Student: What stands out at this site on the target, a YbjN domain-containing protein from Bacteroidota?

Tutor: A tryptophan on one of its strands, which meets two helices of a 63-residue minibinder. All structures and binding outcomes here come from computation, not measurement.

Student: Here are the sequences.

Target: MKRGYVLILVFSLTISAFSQLKKAKMDNEWMGEILNEICREVKGQSGYWEADYLGRKMMIITDEQNNRMRIIAPISEQKKVKSKMLLEAMEANFDQVLDAKYALYNDVVWAVFVHPLGELAEEQFKDAMSQVFVAANTFGTSYRSTNLVFGGGDK

Starting binder: SAEEELLSLFRDNPEGPSHMDLWAFFKSAMGLSLEEAFDFAQKAKKAGSEEELLAVFEEAKAQ

How do they fit together?

Tutor: That tryptophan is the target's W110, and the binder's M20, W23 and F38 gather around it. The binder's second helix carries H19, M20, W23, K27 and S28, and its third carries L34, E35 and F38. Each candidate is made by editing the template, meaning the best design so far, and is compared with it.

Student: With W23N and S28H, is the binder predicted to become less sticky toward the target?

Tutor: Yes, much less sticky. The template's W23 lies against the target's Y105, N106, V108 and W110, while S28 hydrogen-bonds to the target's N106. The candidate has no reliable placement. A small, polar asparagine probably cannot replace the broad indole ring, though histidine may share the blame.

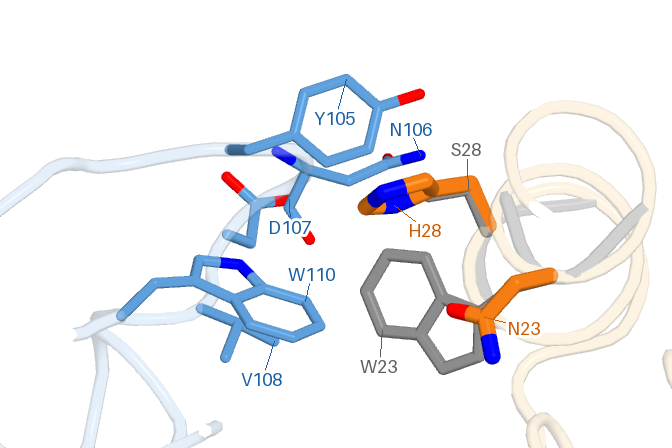
W23N and S28H overlaid on the template's pose near target Y105, N106 and W110, with old side chains gray, new ones orange and target residues blue. These views use one predicted model apiece and draw its polar contacts as dashes; some don't hold up in repeat predictions, and the text doesn't count them.

Student: Do L34V and F38Y represent a predicted improvement in binding?

Tutor: No, a large regression. The binder's L34 rests on the target's P74 and V108, and its F38 on M59, P74 and W110. Valine shortens the reach, and tyrosine brings a hydroxyl into greasy surroundings. Either could explain why no convincing complex forms.

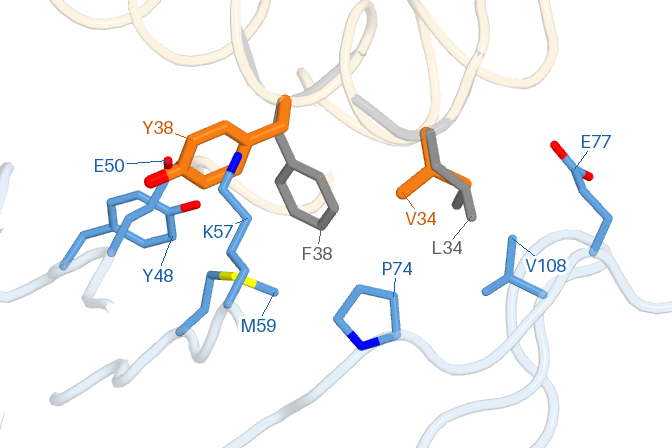
L34V and F38Y overlaid on the template's pose near target M59, P74 and V108.

Student: I'm curious whether H19F with W23R leaves the target more firmly bound in the model.

Tutor: No, far less firmly, and the docking becomes uncertain. The binder's H19 normally leans on the target's Y48. Phenylalanine keeps a ring there, but arginine puts a charge where W23 covered a largely hydrophobic patch. That is the likelier problem, although the edits aren't separated.

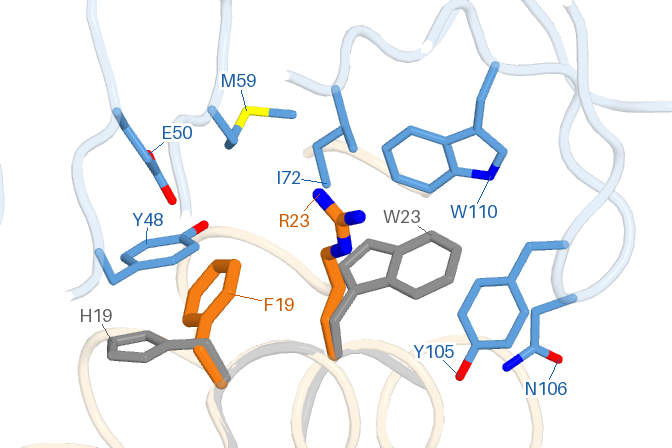
H19F and W23R overlaid on the template's pose near target Y48, Y105 and W110.

Student: Is the candidate with E35D and F38Y expected to bind more tightly than the template?

Tutor: No, much less tightly. The binder's E35 forms a salt bridge with the target's K57, and aspartate keeps the charge with less reach. F38Y again adds a hydroxyl near the target's M59 and W110. Both edits look conservative, yet together they leave no dependable fit.

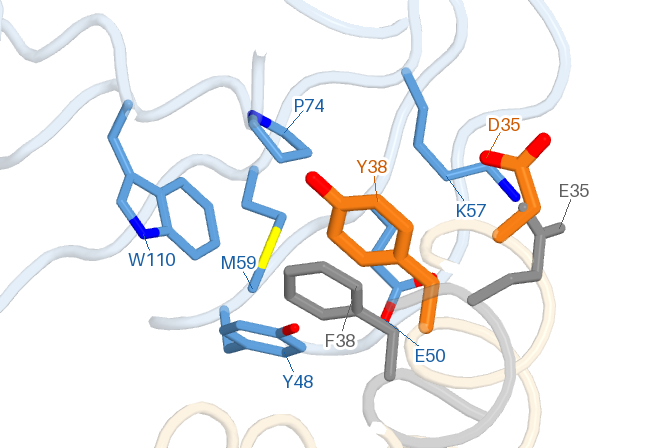
E35D and F38Y beside target K57, M59 and W110.

Student: Do H19L and L34S make the modelled binder less sticky?

Tutor: Yes, far less, with no clear binding position. Leucine removes the ring that meets the target's Y48. Serine is small and polar, so it probably covers the target's P74 and V108 poorly compared with L34.

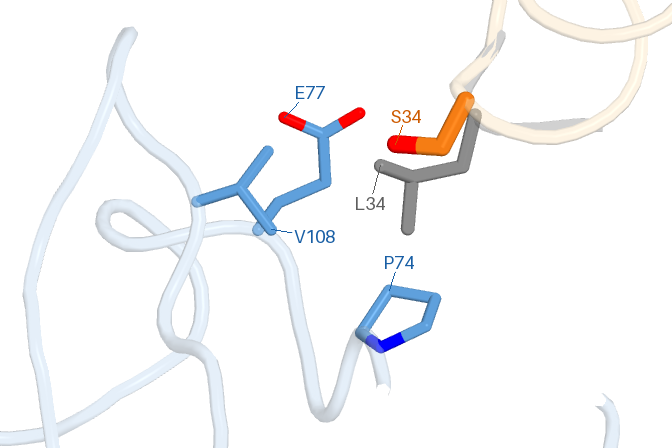
L34S overlaid on the template's pose near target P74, E77 and V108.

Student: Are H19Y and Q42K an improvement, as computed?

Tutor: No, a regression, though a milder one. Tyrosine enlarges the ring beside the target's Y48. The binder's Q42, on the third helix, only grazes the target's K43, G44, Y48 and E50, and lysine there might be repelled by that K43 or attracted to E50. The candidate's placement is too doubtful to tell.

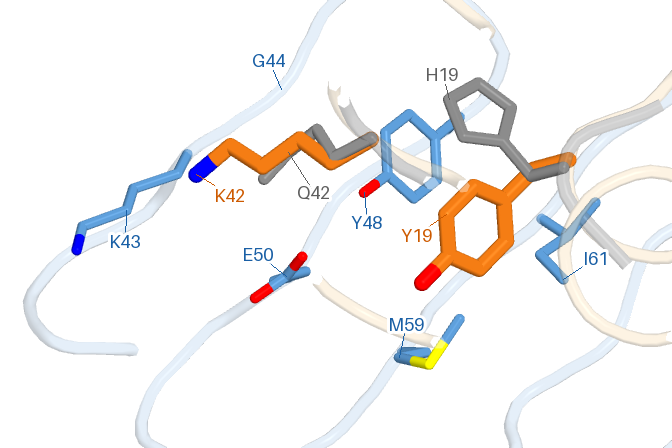
H19Y and Q42K beside target K43, Y48 and E50.

Student: Would A24K with L34I leave the target more firmly bound, according to the prediction?

Tutor: Yes, more firmly. On the second helix, A24 only brushes the target's Y105 and N106, whereas the longer lysine settles against N106. Isoleucine stays hydrophobic, keeps the target's P74 and V108 and also reaches E77, although the binder's F38 slips off P74. Either edit may supply the gain, and both enter the template.

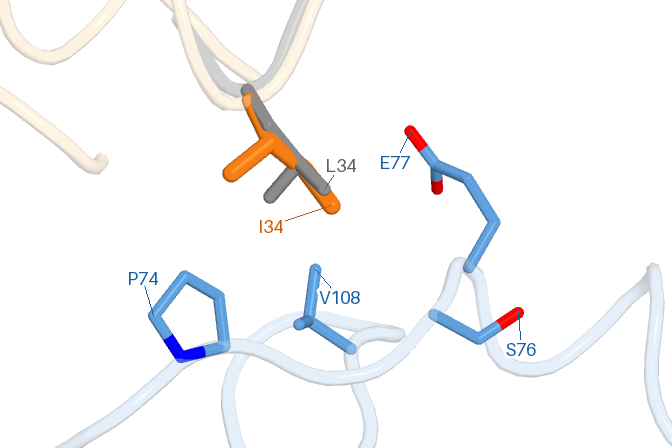
L34I beside target P74, E77 and V108.

Student: Is the Q42F and K43E candidate predicted to bind more tightly than this new template?

Tutor: Yes, more tightly. In this template Q42 touches the target's E50, while phenylalanine spreads over the target's K43, G44 and Y48. A flat ring plausibly suits the exposed surface beside a glycine and a tyrosine. The binder's own position 43 makes no lasting contact before or after, though its charge reversal could still matter. Both edits are carried forward.

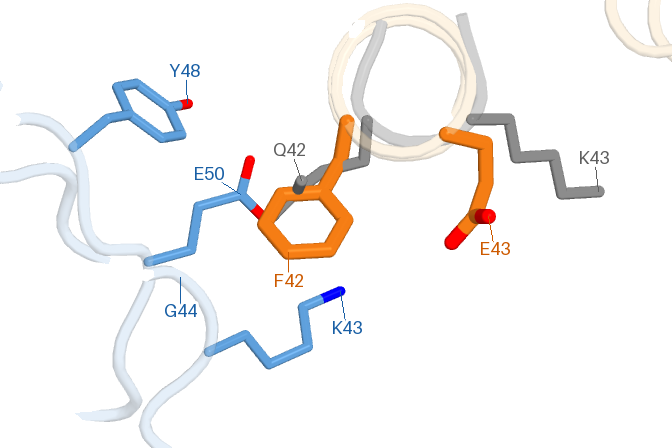
Binder edits Q42F and K43E beside target K43, G44 and Y48.

Student: With M20L and K24Y, should we expect a less sticky binder?

Tutor: Yes, much less sticky. The binder's M20 reaches the target's I61, I72, Y105 and W110, but leucine loses both isoleucines. Tyrosine goes well beyond lysine's contact with N106, lying against the target's Y105, V108 and W110 too, and hydrogen-bonding to W110 and the Y105 backbone. However, the binder's W23 shifts from Y105 and N106 toward M59, and S28 loses its hydrogen bond. The new contacts apparently cannot repay what is lost.

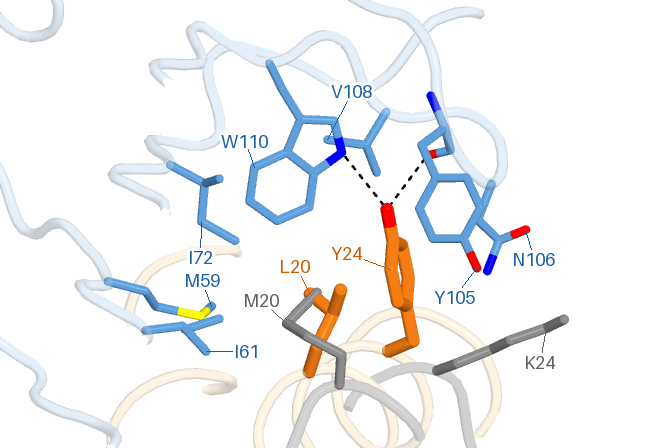
M20L and K24Y beside target I61, I72, Y105 and W110.

Student: Do M20E and F38V improve the computed binding?

Tutor: No, they set it far back, and no trustworthy complex emerges. Glutamate puts a charge where methionine nestles by the target's I61 and I72, and valine removes the ring that covers the target's M59 and W110. Both plausibly damage the hydrophobic center.

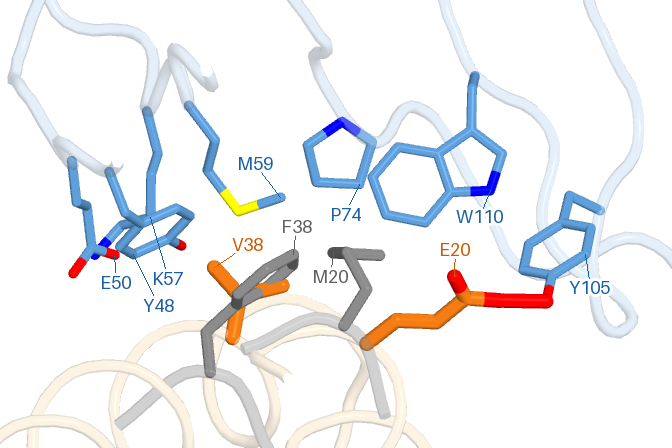
M20E and F38V beside target M59, Y105 and W110.

Student: I wonder whether I34H with F42N leaves the target more firmly held in the model.

Tutor: No, far less firmly. The binder's I34 covers the target's P74, E77 and V108, and its F42 covers the target's K43, G44 and Y48. Both replacements are more polar, and losing that nonpolar cover may be why the binder finds no settled position.

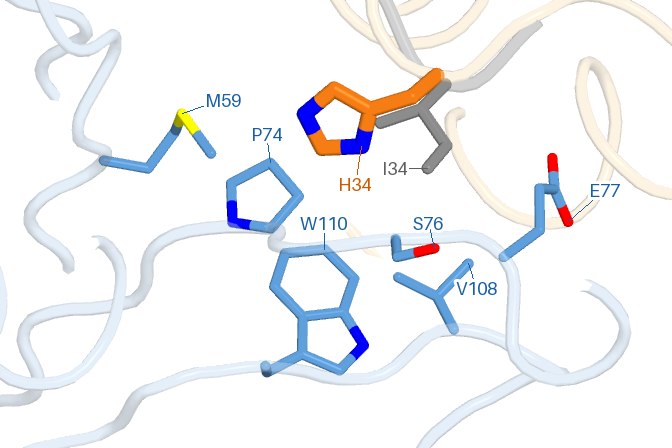
I34H overlaid on the template's pose near target P74, E77 and V108.

Student: Is the K24A and I34F candidate expected to bind more tightly?

Tutor: No, much less tightly. Alanine again only skims the target's Y105 and N106. Phenylalanine keeps isoleucine's partners and adds the target's I75 and S76. New contacts also appear elsewhere, including a salt bridge from binder D39 to target K43, but the binder's W23 leaves Y105. The bulky ring may nudge the helices out of place, though the contacts don't fully explain so large a drop.

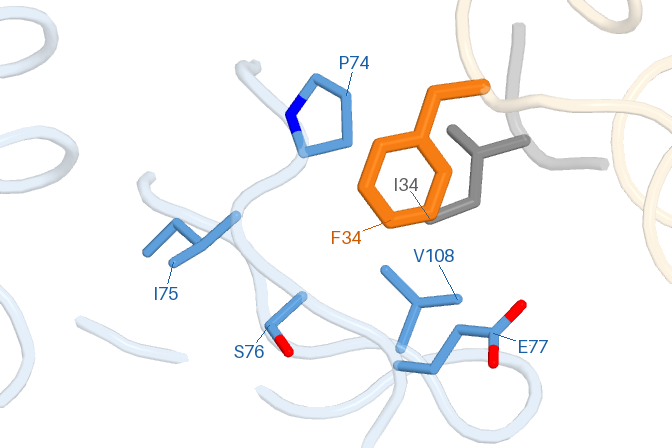
I34F beside target P74, I75, S76 and V108.

Student: Do E35M and F38Y lower the predicted stickiness?

Tutor: Yes, greatly, leaving the docking unresolved. Methionine removes the charge of E35, which in this template hardly meets the target's K57. That casts suspicion on the tyrosine hydroxyl near the target's M59 and W110. F38Y has fared badly with each partner edit, but none of those candidates isolates it.

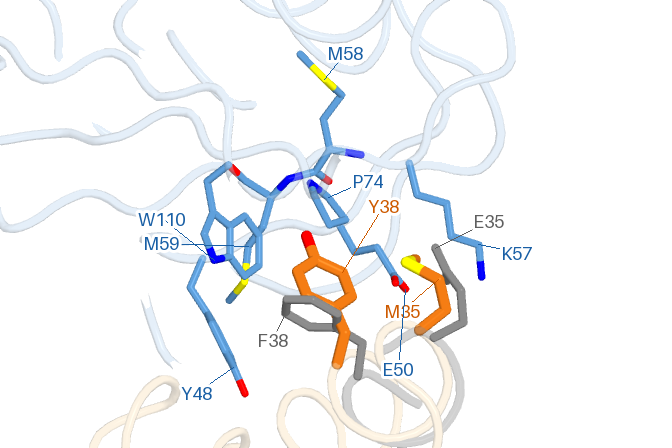
E35M and F38Y beside target K57, M59 and W110.

Student: Do K27T and F42D represent an improvement in the model?

Tutor: No, a large regression. Threonine trades the salt bridge between binder K27 and target E77 for a hydrogen bond to the target's N106, and the binder's I34 also loses E77. Aspartate gives up the ring's broad contact, only grazing the target's Y48, and brings negative charge near the target's E50. Both ends of the interface seem to suffer.

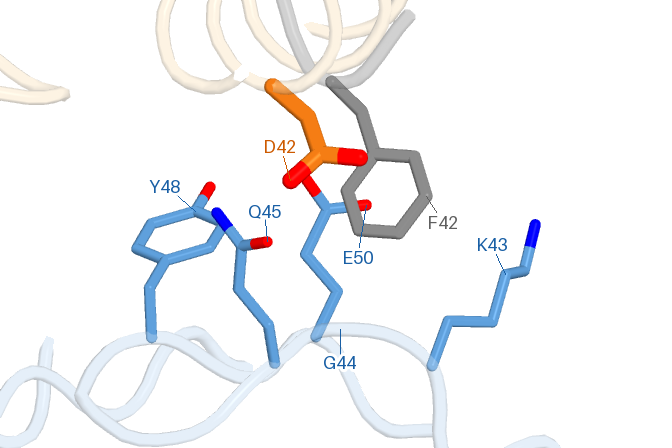
F42D beside target K43, G44, Y48 and E50.

Student: I'm curious whether S28N with K45A is predicted to hold the target more firmly.

Tutor: Yes, more firmly. Asparagine keeps serine's hydrogen bond to the target's N106, perhaps with better geometry, and the binder's K27 now also rests on the target's V108. Position 45, on the third helix, has no persistent target contact either way, though alanine may steady the helix. The credit can't be divided, and both edits join the template.

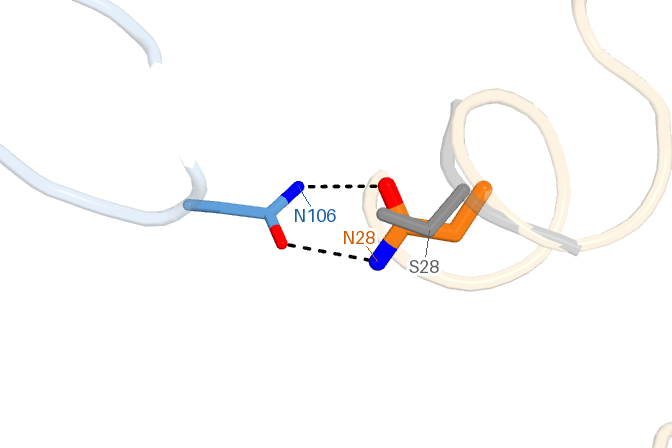
S28N beside target N106.

Student: Does the candidate with K46E and L53I bind more tightly, as modelled?

Tutor: No, about as tightly. Position 46 is on the binder's third helix and 53 on its fourth, and neither holds a contact with the target before or after. That fits the neutral result, and the template stays.

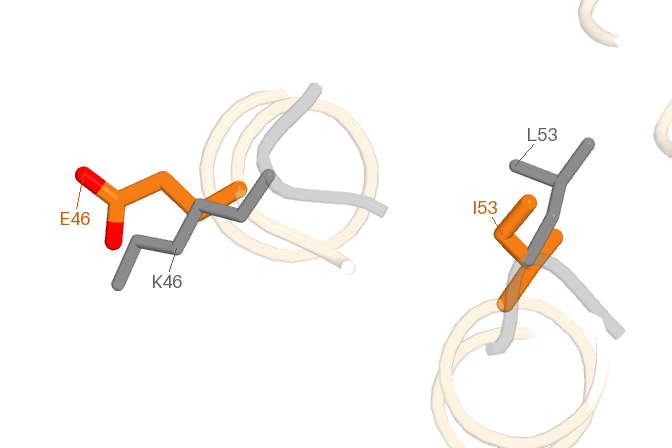
K46E and L53I, with no target residue close enough to be drawn.

Student: With W23N and K24H, is the binder expected to become less sticky?

Tutor: Yes, far less, with no credible placement. Asparagine again removes the indole from the target's Y105, N106, V108 and W110, while histidine replaces the lysine lying against N106. The template's accumulated edits apparently cannot make up for this pair.

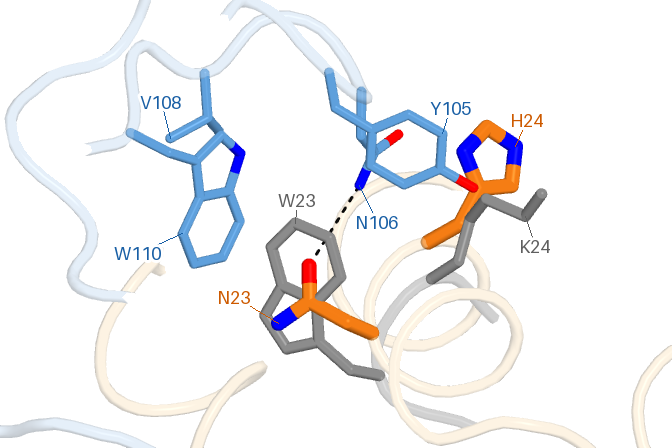
W23N and K24H beside target Y105, N106, V108 and W110.

Student: Which design comes out best overall?

Tutor: The template carrying A24K, S28N, L34I, Q42F, K43E and K45A. It is predicted to bind far better than the start, with a confidently modelled interface.

Final binder: SAEEELLSLFRDNPEGPSHMDLWKFFKNAMGLSIEEAFDFAFEAAKAGSEEELLAVFEEAKAQ

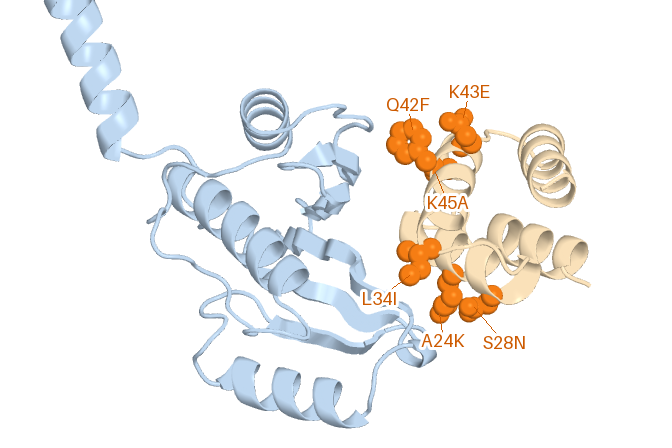
The final complex, with the target pale blue, the binder pale orange and side chains that differ from the start as orange spheres.

Student: So what does this target want from a binder?

Tutor: The predictions favor a hydrophobic center around the target's W110: a flexible methionine at binder position 20 that reaches the target's I61 and I72, tryptophan at 23, and phenylalanine at 38 over the target's M59. Beside these, they favor isoleucine at 34 against the target's P74 and V108, phenylalanine at 42 over the target's G44 and Y48, and histidine retained at 19 against that same Y48.

At the rim, the favored binder has K24 lying against the target's N106, N28 hydrogen-bonding to it, and K27 pairing with the target's E77. The binder's D39 pairs with the target's K57, though it also sits near the like-charged E50.

The predictions discourage small polar or charged replacements at binder positions 20, 23, 34 and 42, as well as valine or tyrosine at 38. Bulky rings at 24 or 34 also warrant caution, since their extra contacts came with W23 losing the target's Y105. Because the edits came in pairs, each single-position preference remains an inference.